Substitutions in a nanobody designed against a Shewanella type III secretion system chaperone

Target chaperone: MYNVKQIDMMFSELGALIDAESIIRFDDHHWKIVFVEGQVVDIIHTLDSHKLTLESAMSPRMPIKLEAFYTMLLEYNYCWRDTGGIRIAIHNDNIIQLFDLFTQDLNVNVLVDVLKRFVERLSVWRTILNEFY

Starting nanobody (numbered sequentially, like the target): QVQLVESGGGLVQAGGSLRLSCAASGSISRILLSGWYRQAPGKQRELVATITAAGIAIYADSVKGRFTISRDNAKNTVYLQMNSLKPEDTAVYYCRHAILERGGLSIYWGQGTQVTVSS

Structure prediction before any mutation:
Amino acid sequence: MYNVKQIDMMFSELGALIDAESIIRFDDHHWKIVFVEGQVVDIIHTLDSHKLTLESAMSPRMPIKLEAFYTMLLEYNYCWRDTGGIRIAIHNDNIIQLFDLFTQDLNVNVLVDVLKRFVERLSVWRTILNEFY
Amino acid sequence: QVQLVESGGGLVQAGGSLRLSCAASGSISRILLSGWYRQAPGKQRELVATITAAGIAIYADSVKGRFTISRDNAKNTVYLQMNSLKPEDTAVYYCRHAILERGGLSIYWGQGTQVTVSS
């Protein structure tokens, strides 16, 4: 399992491995990645739970077909066997994609793979979300 | 691994009806969302109708009251009943599924079926 120093070093290596416009370190527990294609991913290290949480807001406003949208989200989140651990939530009128990555056996290449998958699913959800406005 | 096959397109007179079908085959855990898009020459692809797994349908304003989307979960098939067809409905119609399969959610498109509405 990585300590704070090891996680921090992993982020210093990350910029050479992904198409990031910037990787911003806010503190020992919080990084933000801005991808060249415009996706923004926050990564939060929870030391006592030994995990990184990837978080991205998908839209600045809620859709208007809310019954259809909320029902679809609840059905999606129930299907945890097939979602690959990616969750969709609502917080402060934002639609948020979440993923938890445990630090056991973590290395920078694993993080790169997880980030690619996370960003790919953001694109899928953005496409789907547009159908509900 | 997942294939979508559209059928039911063709040439029809204005005021006529067509029913489009889209059958999905392959390794499918769950179809989360099904829909129909269309694209006329020189125009962008636009949403026509979508239906959730719970059966809640959403329609483009231009087709409300004329088109009905439905799904048969046992057959992994989505339908678009198109009534009172107009020349402006002329387009290639594409079915689209958002499908949960092992490893996550993916979008699949059919190859399209031509609908031509003559005056």
């Amino acid at each position: 399992m990585y300590n704070v120093k090891q996680i921090d070093m992993m982020f210093s290596e990350l910029g050479a491995l992904i198409d990031a416009e910037s990787i911003i370190r806010f503190d020992d527990h919080h990084w933000k990645i801005v991808f060249v294609e415009g996706q923004v991913v926050d990564i939060i290290h929870t030391l006592d739970s030994h995990k990184l949480t990837l978080e991205s807001a998908m839209s600045p406003r809620m859709p208007i077909k809310l019954e259809a949208f909320y029902t679809m989200l609840l059905e999606y989140n129930y299907c945890w066997r097939d979602t690959g651990g990616i969750r969709i939530a609502i917080h402060n009128d934002n639609i948020i994609q979440l993923f938890d990555l445990f630090t056991q056996d973590l290395n920078v290449n694993v993080l790169v793979d997880v980030l690619k998958r996370f960003v790919e699913r953001l694109s899928v959800w953005r496409t789907i979300l547009n159908e509900f406005y | 691994q997942v294939q979508l096959v559209e059928s039911g397109g063709g040439l029809v007179q204005a005021g006529g009806s067509l029913r489009l079908s889209c059958a999905a085959s392959g390794s499918i855990s769950r179809i989360l969302l099904s829909g129909w898009y269309r694209q006329a020459p020189g125009k962008q692809r636009e949403l026509v109708a979508t239906i959730t797994a719970a059966g809640i349908a959403i329609y483009a304003d231009s087709v409300k009251g004329r088109f009905t989307i439905s799904r048969d979960n046992a057959k992994n098939t989505v339908y678009l009943q198109m009534n009172s067809l107009k020349p402006e409905d002329t387009a290639v119609y594409y079915c689209r599924h958002a499908i949960l399969e092992r490893g996550g959610l993916s979008i699949y498109w059919g190859q399209g079926t031509q609908v031509t509405v003559s005056s």

All structures and binding outcomes were computed predictions, with no experimental support.

The first mutant, Ala54 to Tyr with Leu100 to Lys, was predicted to bind far less tightly than the starting design, which remained the incumbent. Tyr54 in CDR2 gained a hydrogen bond to target Glu75. In CDR3, Leu100 had rested against target Tyr76, Cys79, Asp82 and Thr83, whereas lysine kept only Cys79. Losing that packing probably outweighed the new bond.

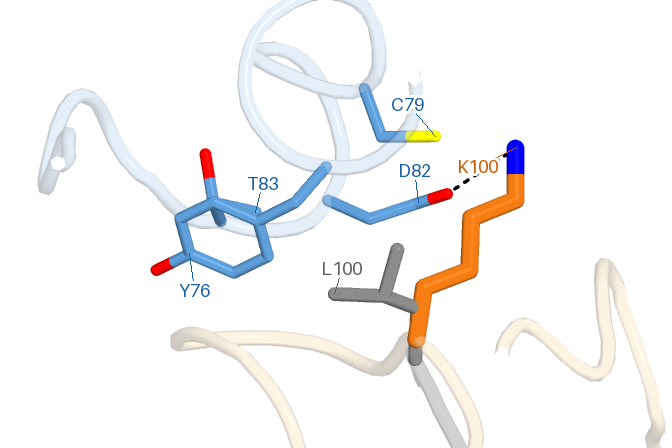
Leu100 to Lys, with the old side chain gray, the new one orange, and target Tyr76, Cys79, Asp82 and Thr83 blue. These views use one predicted model apiece and draw its polar contacts as dashes; the text follows the consensus of the predictions, so the two can differ.

With Arg30 to His in CDR1, predicted binding tightened, making this mutant the incumbent. Arginine's salt bridge to target Glu75 gave way to histidine packing against Cys79, and binder Leu32 reached target Trp125. A compact ring may have suited this spot better than a long, flexible cation.

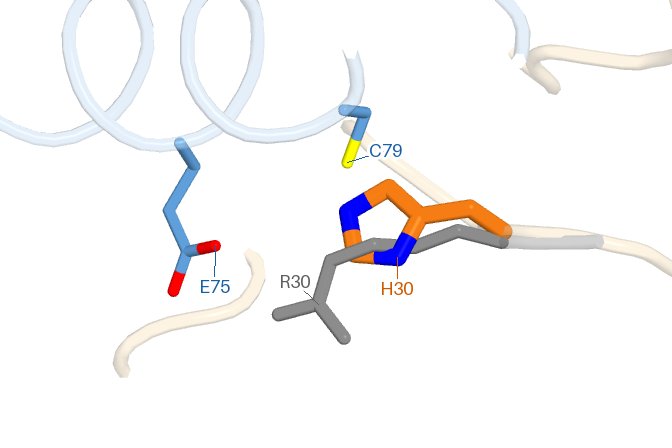
Arg30 to His, beside target Glu75 and Cys79.

As a result of Ser29 to Tyr and Leu100 to Trp, predicted affinity fell sharply. Ser29 had grazed target Asp82, while tyrosine found no stable partner. Trp100 retained target Tyr76, Cys79 and Asp82 but lost Thr83. The rigid indole may have fitted poorly, although the contact changes were modest for so large a drop.

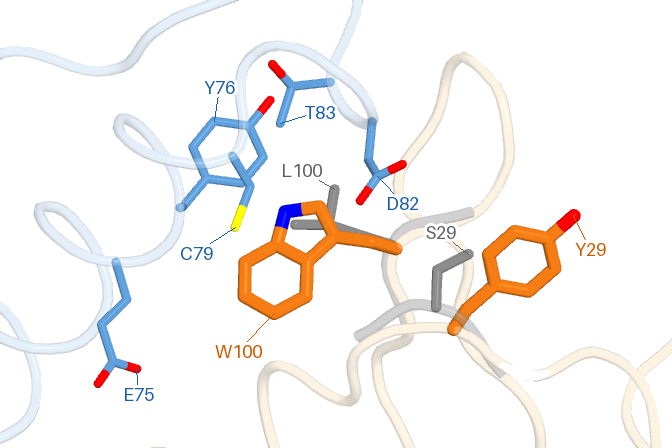
Leu100 to Trp and Ser29 to Tyr, with target Tyr76, Cys79, Asp82 and Thr83.

The mutant combining His30 to Tyr and Ile107 to Leu was predicted to bind about as tightly as the incumbent, which was kept. Tyrosine preserved the ring contact with target Cys79. Leu107 in CDR3 added target Ile128 to isoleucine's partners, Val124 and Thr127, without evident benefit.

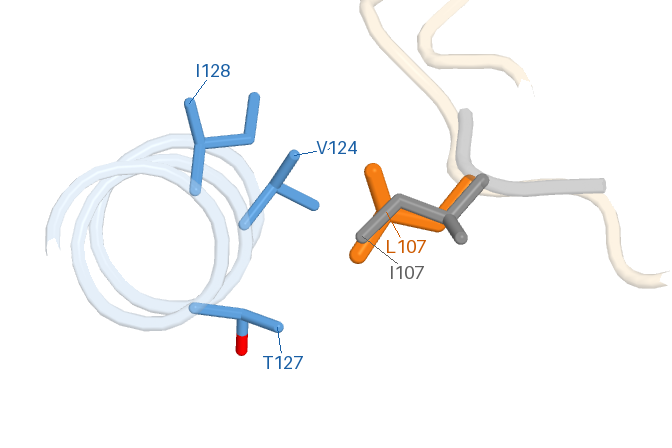
Ile107 to Leu, against target Val124, Thr127 and Ile128.

With Leu32 to Met and Ile58 to His, modelled binding was much looser. Met32 in CDR1 kept target Met72 and Tyr76 but exchanged Trp125 for Glu75. His58 in CDR2 retained target Lys65 while losing Ala68 and Phe132, and binder Thr50 lost its hydrogen bond to target Glu131. Both substitutions surrendered nonpolar contacts, so either could have contributed.

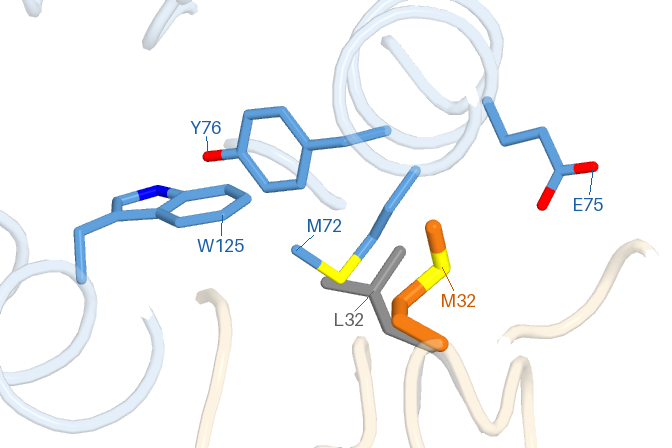
Leu32 to Met, among target Met72, Glu75, Tyr76 and Trp125.

Following Thr52 to Ile and Gly104 to Arg, predicted affinity increased, and both were carried forward. Thr52 in CDR2 had packed only against target Ala68; isoleucine also reached Thr71, Met72 and Phe132. Arg104, like glycine, merely brushed target Asp82 and Arg121. Better filling of a hydrophobic patch by Ile52 was the likelier explanation, though it was not tested alone.

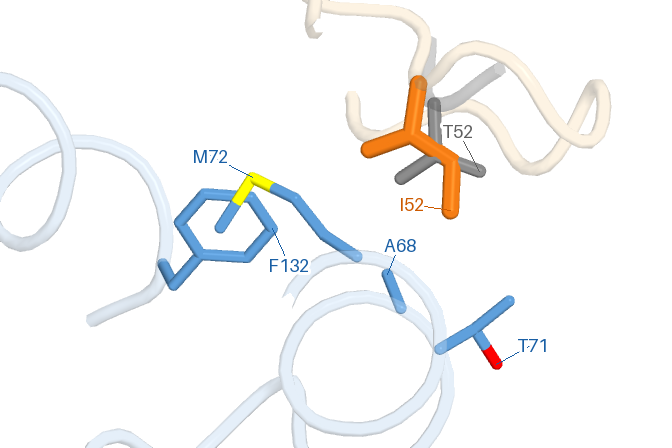
Thr52 to Ile, with target Ala68, Thr71, Met72 and Phe132.

The His30 to Phe and Arg104 to Asp mutant was expected to bind about as tightly as the incumbent and was not adopted. Phenylalanine kept target Cys79 and added packing on Glu75. Position 104 stayed marginal to the interface, which probably explained why reversing its charge was tolerated.

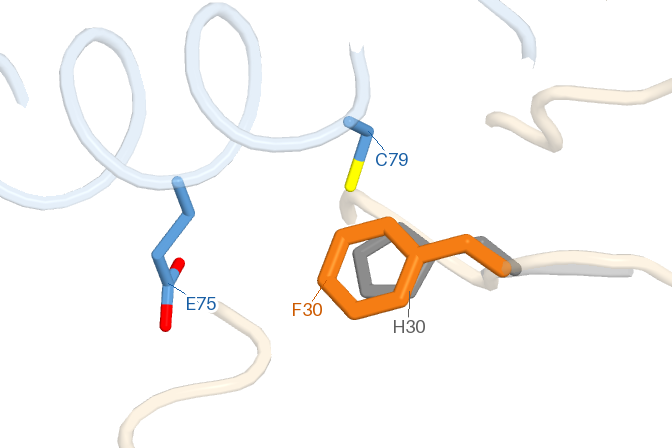
His30 to Phe, beside target Glu75 and Cys79.

With Ala98 to Ser in CDR3, predicted binding matched that of the incumbent, which stayed in place. Both small side chains touched only target Ile128, a nonpolar residue offering the hydroxyl no side-chain partner.

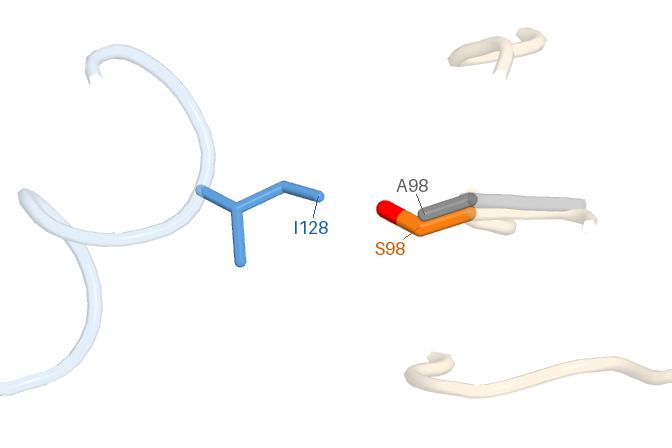
Ala98 to Ser, next to target Ile128.

After Ala54 to Ser, predicted affinity held and alanine was retained. Serine added a side-chain hydrogen bond to target Glu75 alongside the existing backbone one. Such a bond may only have repaid the cost of displacing water.

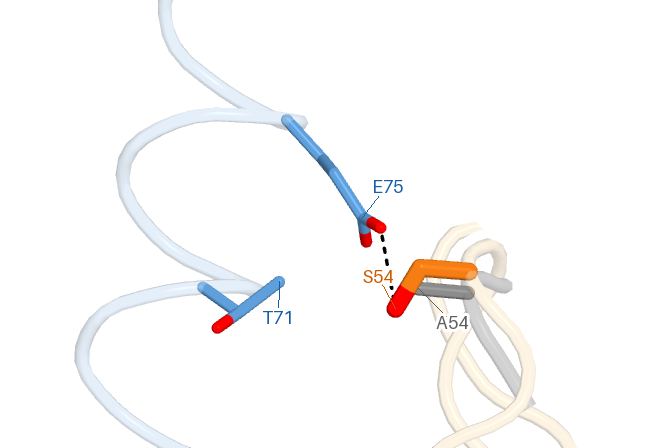
Ala54 to Ser, near target Thr71 and Glu75.

The mutant carrying Ser29 to Thr and Leu32 to Val was predicted to bind about as tightly as the incumbent, which again stood. Threonine, like serine, scarcely met target Asp82. The shorter Val32 kept target Met72 but lost Tyr76 and Trp125, while binder His30 gained a hydrogen bond to target Asp82. Either that bond compensated or the lost contacts mattered little.

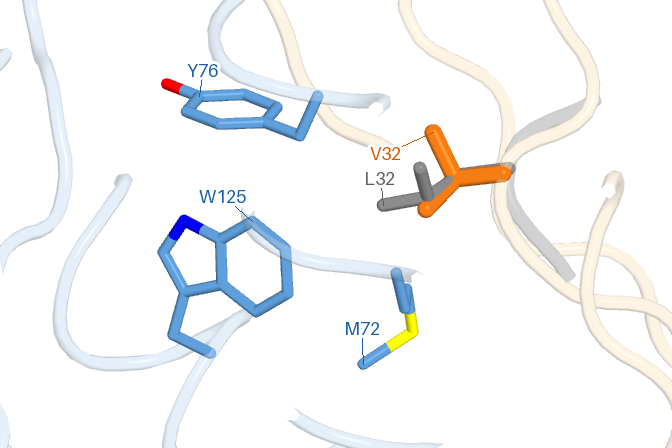
Leu32 to Val, with target Met72, Tyr76 and Trp125.

With Leu105 to Gln in CDR3, modelled binding loosened and the mutant was discarded. Glutamine still lay against target Arg121, Val124 and Trp125 but lost leucine's contact with Ile128. This single substitution suggested that a polar amide suited the largely hydrophobic surface poorly.

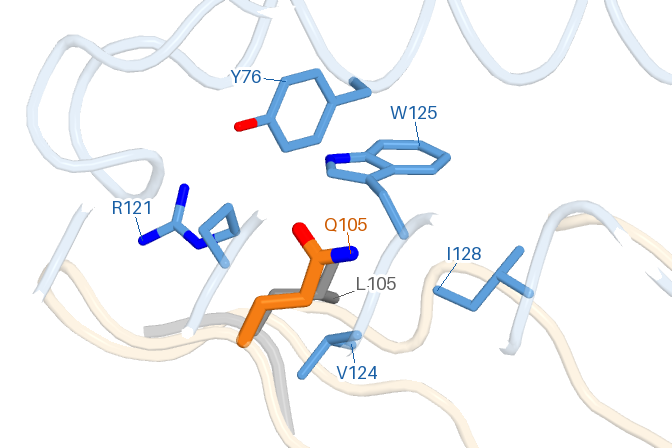
Leu105 to Gln, among target Arg121, Val124, Trp125 and Ile128.

Upon substitution of Ser29 to Ala and Ala53 to Phe, predicted affinity held, and neither was kept. Ala29 gave up a slight contact with target Asp82. Phe53 in CDR2 packed against target Glu75, which alanine had hardly reached, but an acidic side chain probably offered the ring little hydrophobic reward.

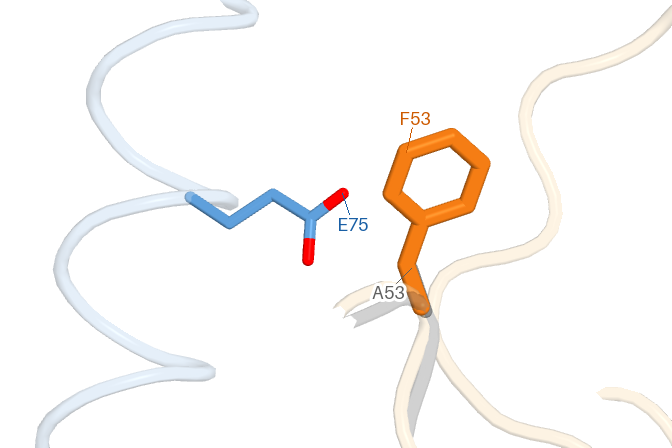
Ala53 to Phe, beside target Glu75.

The Ser29 to Tyr and Ala98 to Met mutant was predicted to bind more tightly than the incumbent and replaced it. Where alanine had touched only target Ile128, methionine also reached Met72, Val124 and Trp125, although binder Leu32 lost Met72 and Trp125. The flexible, nonpolar side chain plausibly filled space between the target's helices. Tyr29 this time packed on target Asp82, to which binder His30 formed a hydrogen bond, so the gain could not be assigned to Met98 alone.

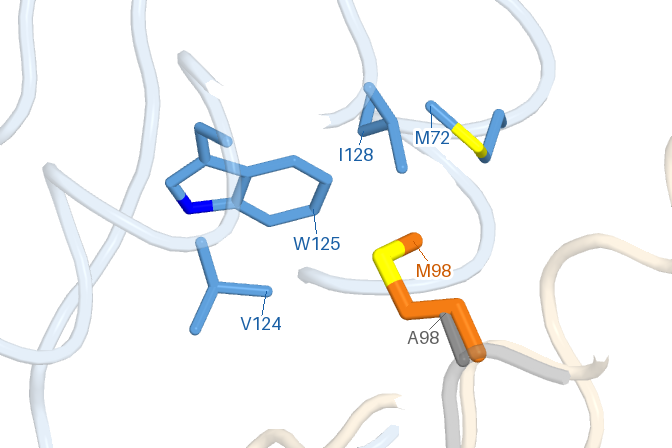
Ala98 to Met, among target Met72, Val124, Trp125 and Ile128.

With Leu33 to Trp and Ala54 to Lys, predicted binding became far looser. Trp33 in CDR1 kept leucine's partners, target Met72, Ile128 and Phe132, and added Ile64, Phe69 and Leu129. Lys54 lost alanine's light contact with target Thr71 and Glu75. Binder Leu47 and Thr50 both lost hold of target Glu131, suggesting that the bulky indole disturbed the neighboring interface.

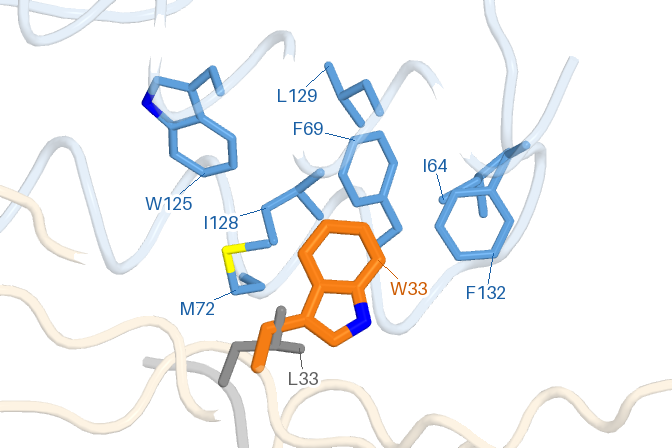
Leu33 to Trp, with target Phe69, Met72, Ile128, Leu129 and Phe132.

As a result of Ala53 to Asp and Leu105 to Ile, predicted affinity decreased steeply. Asp53 placed a negative charge near target Glu75. Ile105 kept target Arg121, Val124 and Trp125 and added Tyr76, while binder Tyr37 and Leu47 lost packing on target Glu131. Charge repulsion was a plausible cause, though isoleucine's different branching could also have contributed.

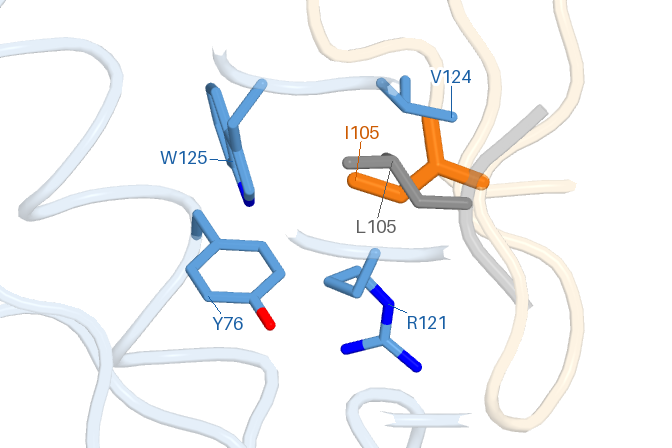
Leu105 to Ile, among target Tyr76, Arg121, Val124 and Trp125.

The best design thus carried Tyr29, His30, Ile52, Met98 and Arg104. It had a confidently modelled interface and was predicted to bind far more tightly than the starting nanobody.

Final sequence: QVQLVESGGGLVQAGGSLRLSCAASGSIYHILLSGWYRQAPGKQRELVATIIAAGIAIYADSVKGRFTISRDNAKNTVYLQMNSLKPEDTAVYYCRHMILERGRLSIYWGQGTQVTVSS

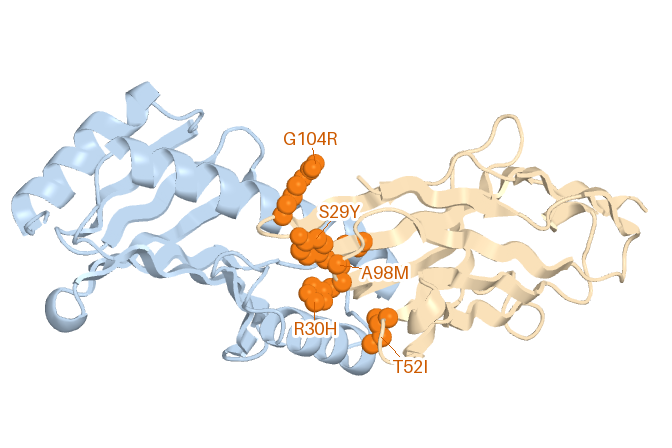
The final complex, with the target pale blue, the binder pale orange and the substituted side chains as orange spheres.

Overall, the predictions favored nonpolar side chains of moderate size against the target's helices: binder Leu33, Ile52 and Ile58 around target Phe132, Met98 and Leu105 at Val124 and Trp125, and Leu100 at Tyr76 and Cys79. Binder position 30 favored histidine over arginine and tolerated other rings, while position 104 accepted either charge. The favored designs preserved the hydrogen bonds from binder Tyr37 and Thr50, and the salt bridge from Arg96, to target Glu131. Extra contacts with target Glu75 brought no clear gain. The predictions argued against glutamine at binder position 105 and, from paired substitutions only, against tryptophan at 33 or 100, lysine at 100, histidine at 58 and aspartate at 53.